Interviewer: The target is the bacterial CRISPR-associated endoribonuclease Cas2: MRVLLFFDLPMETPKERYFYNRFRRSLLKEGFIMQQKSVYTKLALNSSSVNLIKSRIKKDLPPNGLVQVLVVTERQFSSVDTFIGEVHYSNLDSTDRLIIL

The starting nanobody is: QVQLQESGGGLVQAGGSLRLSCAASGSIAGLSRVGWYRQAPGKLRELVAAIYLNGNTYYADSVKGRFTISRDNAKNTVYLQMNSLKAEDTAVYYCNARRLSLAGMSEYWGQGTQVTVSS

This is the structural model for those sequences.
Amino acid sequence: MRVLLFFDLPMETPKERYFYNRFRRSLLKEGFIMQQKSVYTKLALNSSSVNLIKSRIKKDLPPNGLVQVLVVTERQFSSVDTFIGEVHYSNLDSTDRLIIL
Amino acid sequence: QVQLQESGGGLVQAGGSLRLSCAASGSIAGLSRVGWYRQAPGKLRELVAAIYLNGNTYYADSVKGRFTISRDNAKNTVYLQMNSLKAEDTAVYYCNARRLSLAGMSEYWGQGTQVTVSS
């Protein structure tokens, strides 16, 4: 299984940027991989692992914005570019953690 | 592609009200955020209000309590109700939308609508 996490968070004030960066660092610390800006993924072995991952995400949620979580099979993930746009694999070879957008 | 069309701008006296509309050419149900920016002459563009897909809202401090953002998914339209208007609210107002996908975040912009608040 693969856990997909999408977020759209406010960054207009210094306080909002603090929570934005804190949440992003928390995802990386939990073993999420940045797929694109605002799109993170993590491999999960089973449903119990998915529940633990979701629980940890809920503990560090930013105070405002949108966070969405989708769980897919590995087969579904391998076909993802069919429906919701291109996956930019160049992010896997770059310093995406340092991308300023 | 999503195209955004603003309407409802115009001239209003201080203390008055306007309602801006942002109509989308496609469904807004899949957009992570729809919001309003404004830009006055000689000023930077600023986010005024936004509504997220989950219903969460954002308001700039300068408009809290006076402006209300709302969404009608059936009409693919987002509204900004602007009450107690002040001269400092004079600006071009732009509708902005964001879409999340595995390709990242995409942004879409309207052409803008002028709001002028006379003293």

Designer: Every structure here, and every gain, loss or lack of change, is computed rather than measured.

Interviewer: Numbering each chain sequentially, we begin with S32D and Y52I. The binder's Ser32, in CDR1, hydrogen-bonds to target Asp8, while its Tyr52, in CDR2, rests against Asp8 and Gly65. What happens?

Designer: Predicted binding is greatly reduced, and no reliable pose emerges. An aspartate beside Asp8 may be repelled, and isoleucine lacks tyrosine's flat ring, but either could be responsible.

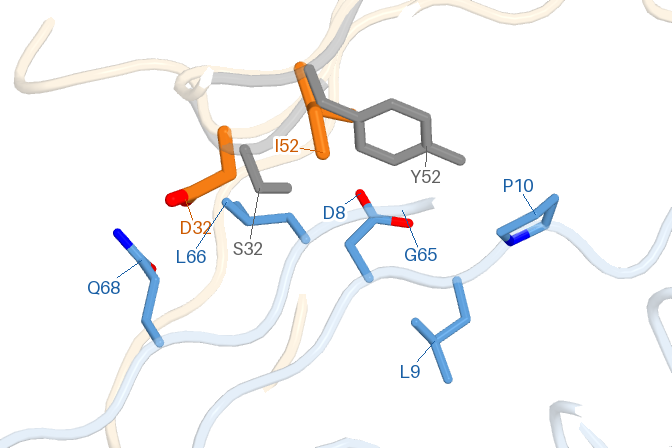
S32D and Y52I near target Asp8 and Gly65, with old side chains gray, new ones orange and target residues blue. Dashes in these pictures mark polar contacts in a single prediction; the text counts only contacts that most of the models share.

Interviewer: What about S32Y alone, at that hydrogen bond to Asp8?

Designer: It is predicted to weaken binding sharply, leaving the pose uncertain. Tyrosine keeps a hydroxyl, but probably holds it too far out to replace serine's.

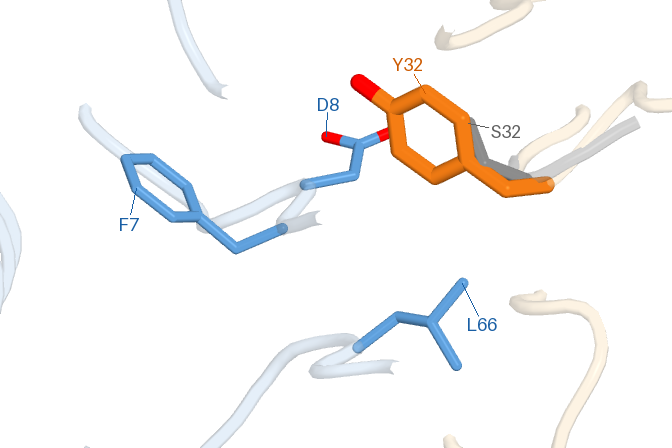
S32Y overlaid on the earlier pose, near target Phe7 and Asp8.

Interviewer: Next is Y58R in CDR2, where the tyrosine lies against target Glu12.

Designer: The modelled interaction gets stronger, making this the current lead. Arginine keeps the Glu12 contact and forms a salt bridge with target Glu16. Reaching this additional acidic side chain likely explains the gain.

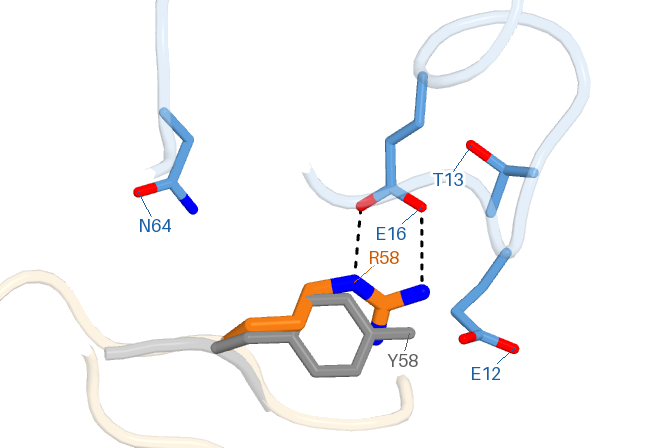
Y58R with target Glu12 and Glu16.

Interviewer: On that lead come R33H and N54T. Arg33 in CDR1 only grazes target Asp8. Asn54 in CDR2 hydrogen-bonds to the target's Gly65 backbone and touches Leu66.

Designer: The pair is predicted to bind much worse, with no dependable placement. The shorter, branched threonine might miss the backbone bond, though this round cannot separate the mutations.

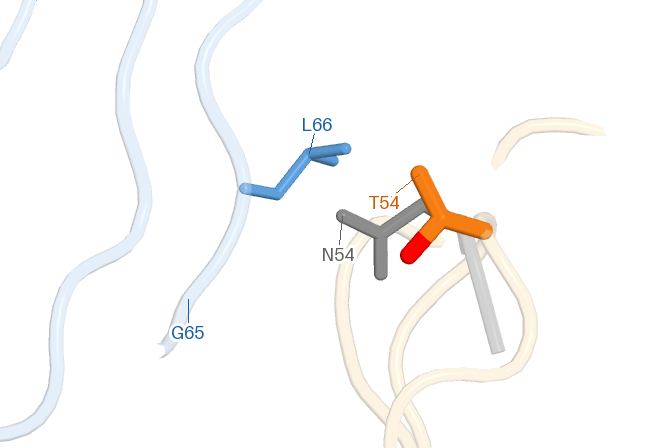
N54T with target Gly65 and Leu66.

Interviewer: And N56Q with R98K? Asn56 in CDR2 hydrogen-bonds to target Asn64 and the Gly65 backbone, and Arg98 in CDR3 makes a salt bridge with Asp8.

Designer: Predicted binding is heavily reduced, and the arrangement is unclear. Both mutations preserve the general chemistry, so geometry may matter: glutamine is longer than asparagine, and lysine lacks arginine's flat, forked tip.

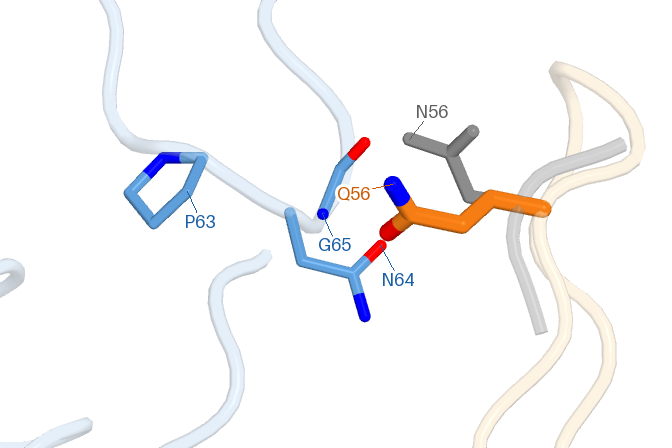
N56Q overlaid on the earlier pose, near target Asn64 and Gly65.

Interviewer: S32E and R98Q change both the serine hydrogen-bonded to target Asp8 and the arginine paired with it. How do they fare?

Designer: The modelled interaction gets far weaker, without a credible pose. Together they remove a positive charge and add a negative one beside an acidic residue, which plausibly makes the approach unfavorable.

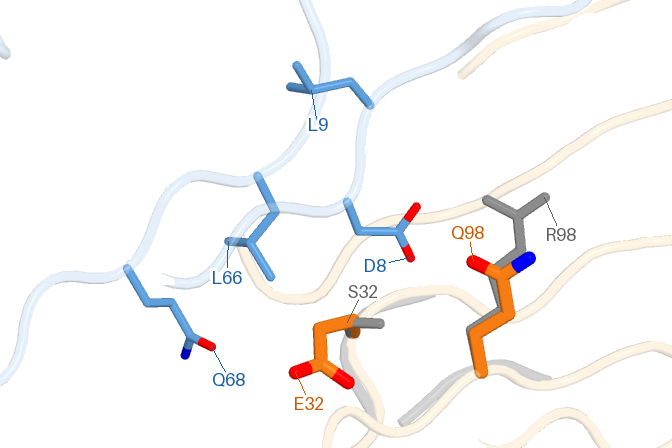
S32E and R98Q overlaid on the earlier pose, around target Asp8.

Interviewer: What does M105E do? That CDR3 methionine also sits against the target's Asp8.

Designer: It is predicted to weaken binding severely, and the nanobody has no well-defined position. A neutral neighbor of Asp8 becomes acidic, so charge repulsion is a reasonable guess.

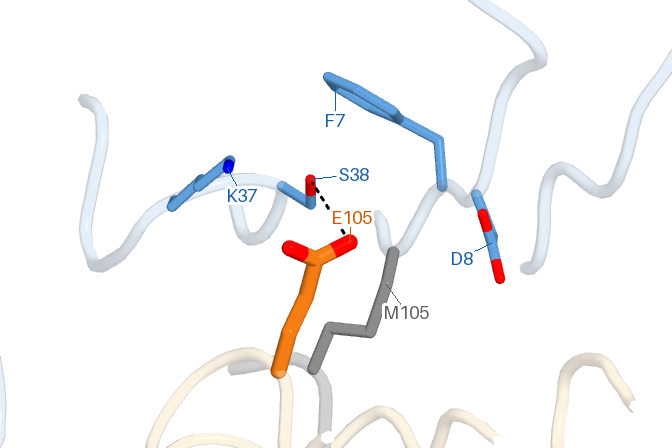
M105E with target Asp8, Lys37 and Ser38.

Interviewer: Now R58W. The arginine contacts target Glu12 and has its salt bridge to Glu16.

Designer: Predicted binding is greatly improved, and this becomes the current lead. Tryptophan touches both glutamates, hydrogen-bonds to Glu16 and adds contact with target Pro10. A positive charge is evidently dispensable here. The broad ring probably covers more surface while its NH still offers a donor.

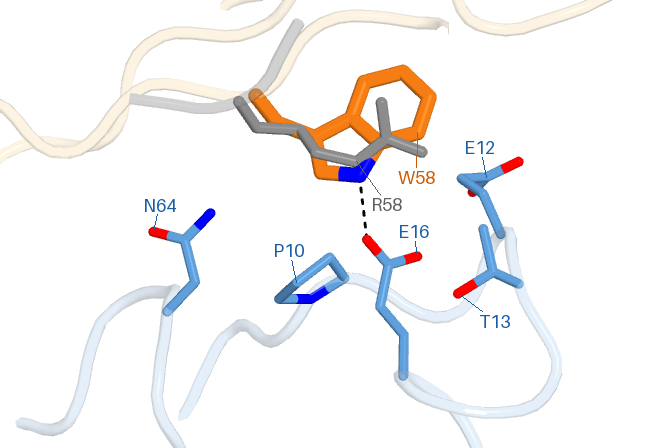
R58W with target Pro10, Glu12 and Glu16.

Interviewer: With Trp58 in place, what about S32Y plus T57I? Ser32 bonds to target Asp8, and Thr57 in CDR2 bonds through its backbone to Asn64.

Designer: This variant is predicted to bind far worse, and its pose is unresolved. S32Y was already damaging alone, so we learn little about isoleucine, which could in principle keep a backbone bond.

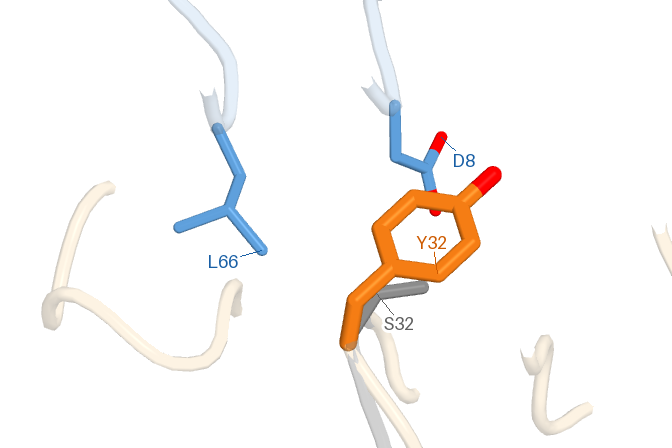
S32Y overlaid on the earlier pose, near target Asp8 and Leu66.

Interviewer: Then N54E, replacing the asparagine that meets the target's Gly65 backbone and Leu66.

Designer: The modelled interaction gets much weaker, with no trustworthy structure. Asparagine's amide can donate a hydrogen bond to a backbone carbonyl. A charged glutamate cannot, which may account for the loss.

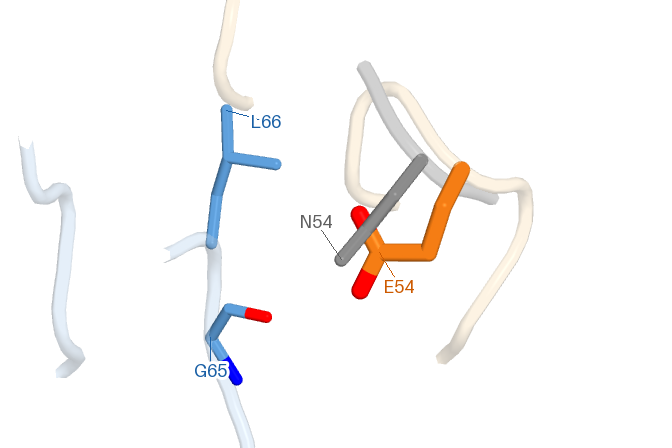
N54E with target Gly65 and Leu66.

Interviewer: How about Y52K? In the current lead, Tyr52 lies against target Asp8, Gly65 and Leu66.

Designer: Predicted binding is sharply reduced, and the pose is in doubt. Lysine might seem a natural partner for Asp8, but a flexible, charged chain probably cannot replace the ring's fit against these residues.

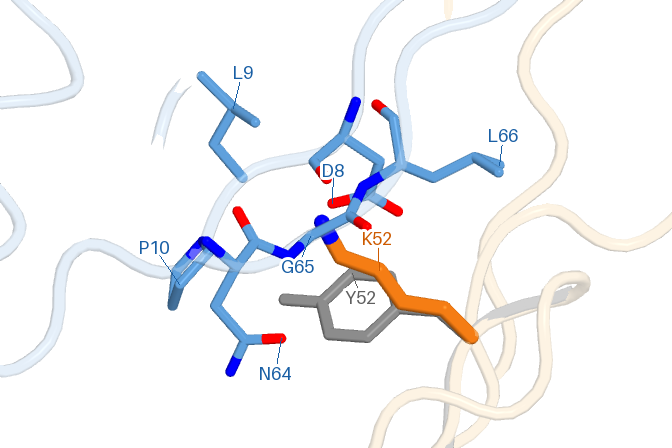
Y52K overlaid on the earlier pose, near target Asp8, Gly65 and Leu66.

Interviewer: And Y52F, which keeps the ring at that same spot and removes the hydroxyl?

Designer: It is predicted to weaken binding, though less than lysine does. Phenylalanine still touches target Asp8, Gly65 and Leu66. The ring seems to do much of the work, and the hydroxyl adds something these contacts do not explain.

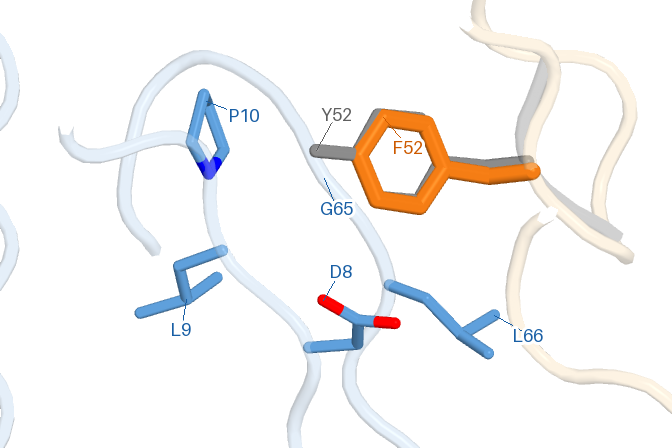
Y52F with target Asp8, Gly65 and Leu66.

Interviewer: Next, R33H by itself, where the arginine just brushes target Asp8.

Designer: The nanobody is predicted to bind much worse and has no convincing placement. So little contact does not explain that. Arginine's charge may help near Asp8, or it may support the binder's loops. It also means the earlier pairing cannot be blamed on N54T.

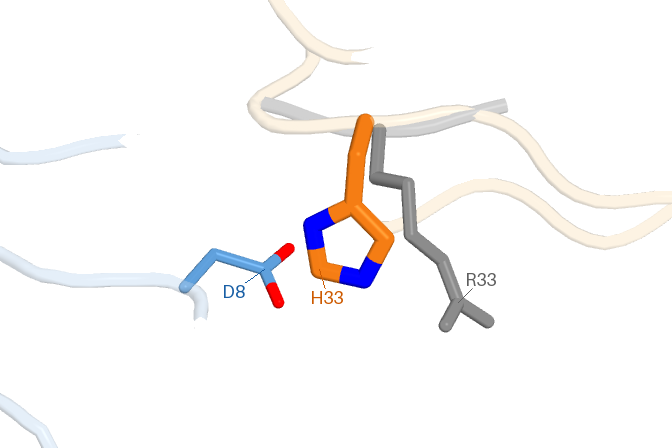
R33H overlaid on the earlier pose, near target Asp8.

Interviewer: What about N56S? In this lead, Asn56 hydrogen-bonds to the target's Gly65 backbone.

Designer: Predicted binding is greatly reduced. Serine loses the bond and hardly reaches Gly65. It is polar, but apparently too short to bridge the gap.

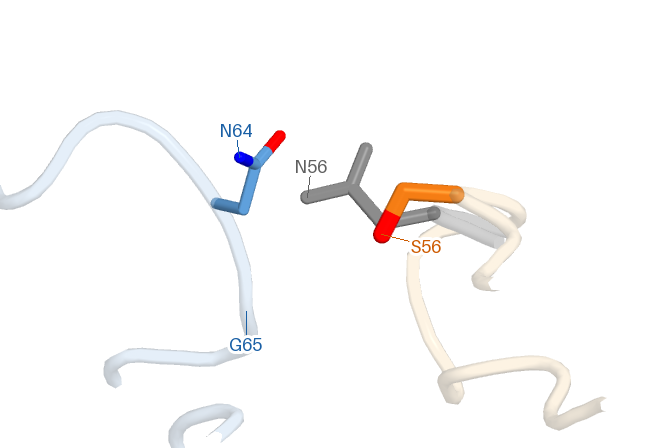
N56S with target Asn64 and Gly65.

Interviewer: S32G removes the side chain that hydrogen-bonds to target Asp8. What follows?

Designer: The modelled interaction gets far weaker. Glycine loses Asp8 and makes only faint contact with target Leu66. Smallness alone seems insufficient, and the serine hydroxyl probably matters.

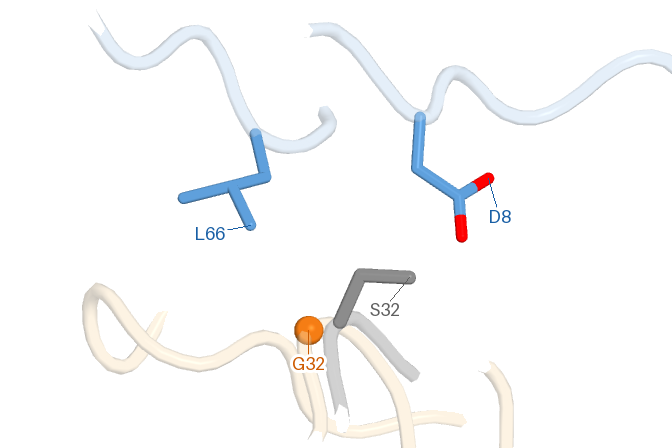
S32G with target Asp8 and Leu66.

Interviewer: Now L102W and M105I, both in CDR3. Leu102 touches target Leu4, Phe6 and Val80, and Met105 touches Asp8.

Designer: Together they are predicted to strengthen binding, and both enter the current lead. Trp102 gives up Phe6 but contacts target Leu4, Gln35, Val39, Thr41, Phe77, Val80 and Leu92, with a backbone hydrogen bond to Asp93. Ile105 stays against Asp8. Elsewhere, the binder's Asn56 regains its bond to Asn64, and its Leu100 backbone bonds to target Arg97. Filling a largely hydrophobic pocket is a plausible reason, but neither mutation is tested alone.

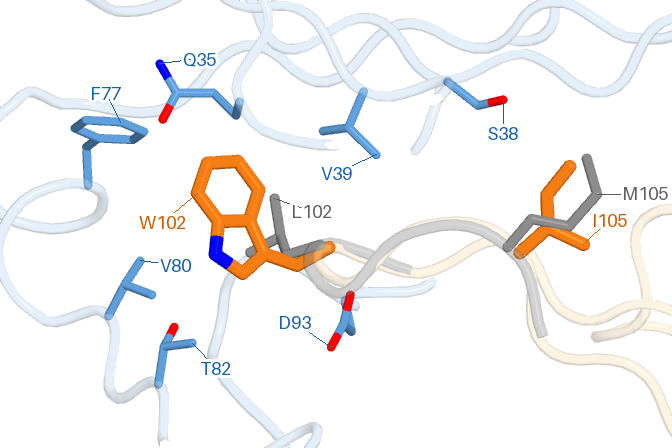
L102W and M105I with target Gln35, Val39, Phe77, Val80 and Asp93.

Interviewer: What about N54I with W102Y? Asn54 now bonds to the backbones of target Gly65 and Leu101 and touches Leu66, while Trp102 occupies that pocket.

Designer: Predicted binding is heavily reduced, and the pose shifts. Ile54 keeps only Leu66, and Tyr102 touches only Phe6. The binder's Ala103 gains a backbone bond to target Gln36, but Ser32 no longer packs against Asp8, and Leu100 loses its bond to Arg97. Losing the amide and shrinking the ring could both contribute.

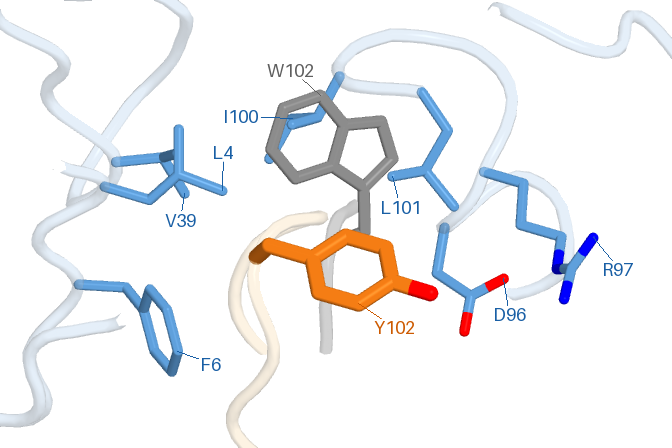
W102Y, with the old binder overlaid on the new pose, near target Leu4, Phe6 and Val39.

Interviewer: And R33G, at the arginine that only skims target Asp8?

Designer: It is predicted to weaken binding greatly, with no settled pose. As with histidine, direct contacts offer little explanation, which suggests an indirect electrostatic or structural role for arginine.

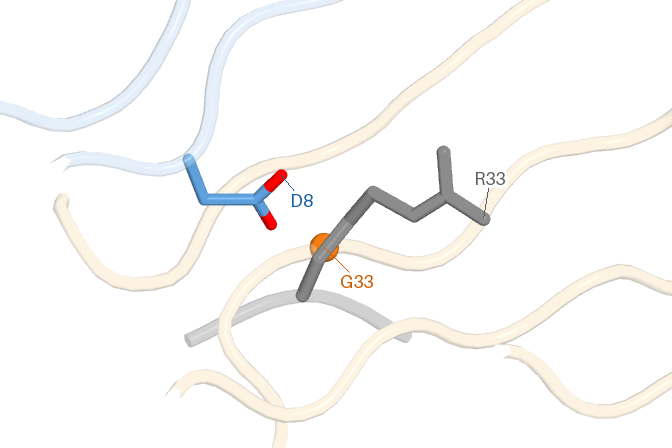
R33G with target Asp8.

Interviewer: What does S32N do to the hydrogen-bonding partner of target Asp8?

Designer: The modelled interaction gets much weaker, and the placement is unreliable. Asparagine can donate hydrogen bonds, but this position appears to need serine's particular combination of small size and a hydroxyl.

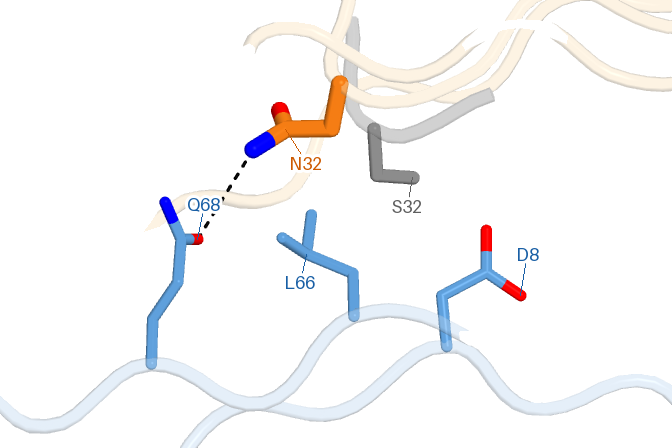
S32N with target Asp8, Leu66 and Gln68.

Interviewer: Which design comes out best overall?

Designer: The one carrying Y58W, reached by way of arginine, plus L102W and M105I. It is predicted to bind far better than the start, with a confidently modelled interface. Its sequence is: QVQLQESGGGLVQAGGSLRLSCAASGSIAGLSRVGWYRQAPGKLRELVAAIYLNGNTWYADSVKGRFTISRDNAKNTVYLQMNSLKAEDTAVYYCNARRLSWAGISEYWGQGTQVTVSS

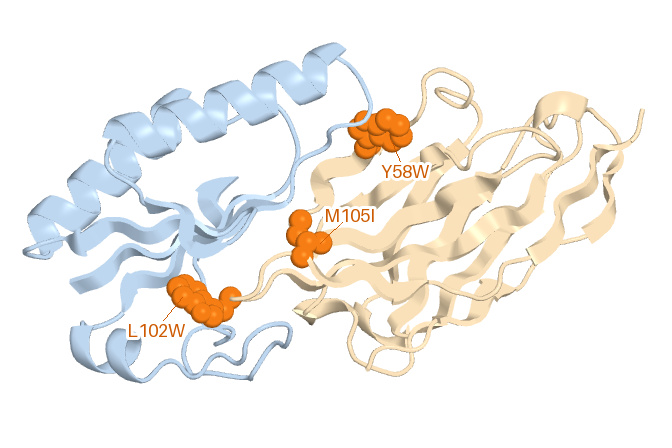
The final complex, with the target pale blue, the binder pale orange and side chains that differ from the start as orange spheres.

Interviewer: So what does this target want from a binder?

Designer: Around target Asp8, the predictions favor Ser32's small hydroxyl, Arg98's salt bridge and a neutral, hydrophobic side chain at binder position 105. They also favor keeping Arg33, despite its slight contact. Along the target's Asn64 to Leu66 loop, they favor the binder's Tyr52, hydroxyl included, and asparagines at 54 and 56 to bond with the target backbone.

The predicted gains come with large aromatic side chains. Trp58 covers target Pro10 and Glu12 while bonding to Glu16, and Trp102, tested alongside Ile105, fills the pocket around Val39, Phe77 and Val80. The predictions argue against adding acidic residues near Asp8 or Gly65, and against resizing the side chains that hydrogen-bond there, even with chemically similar replacements.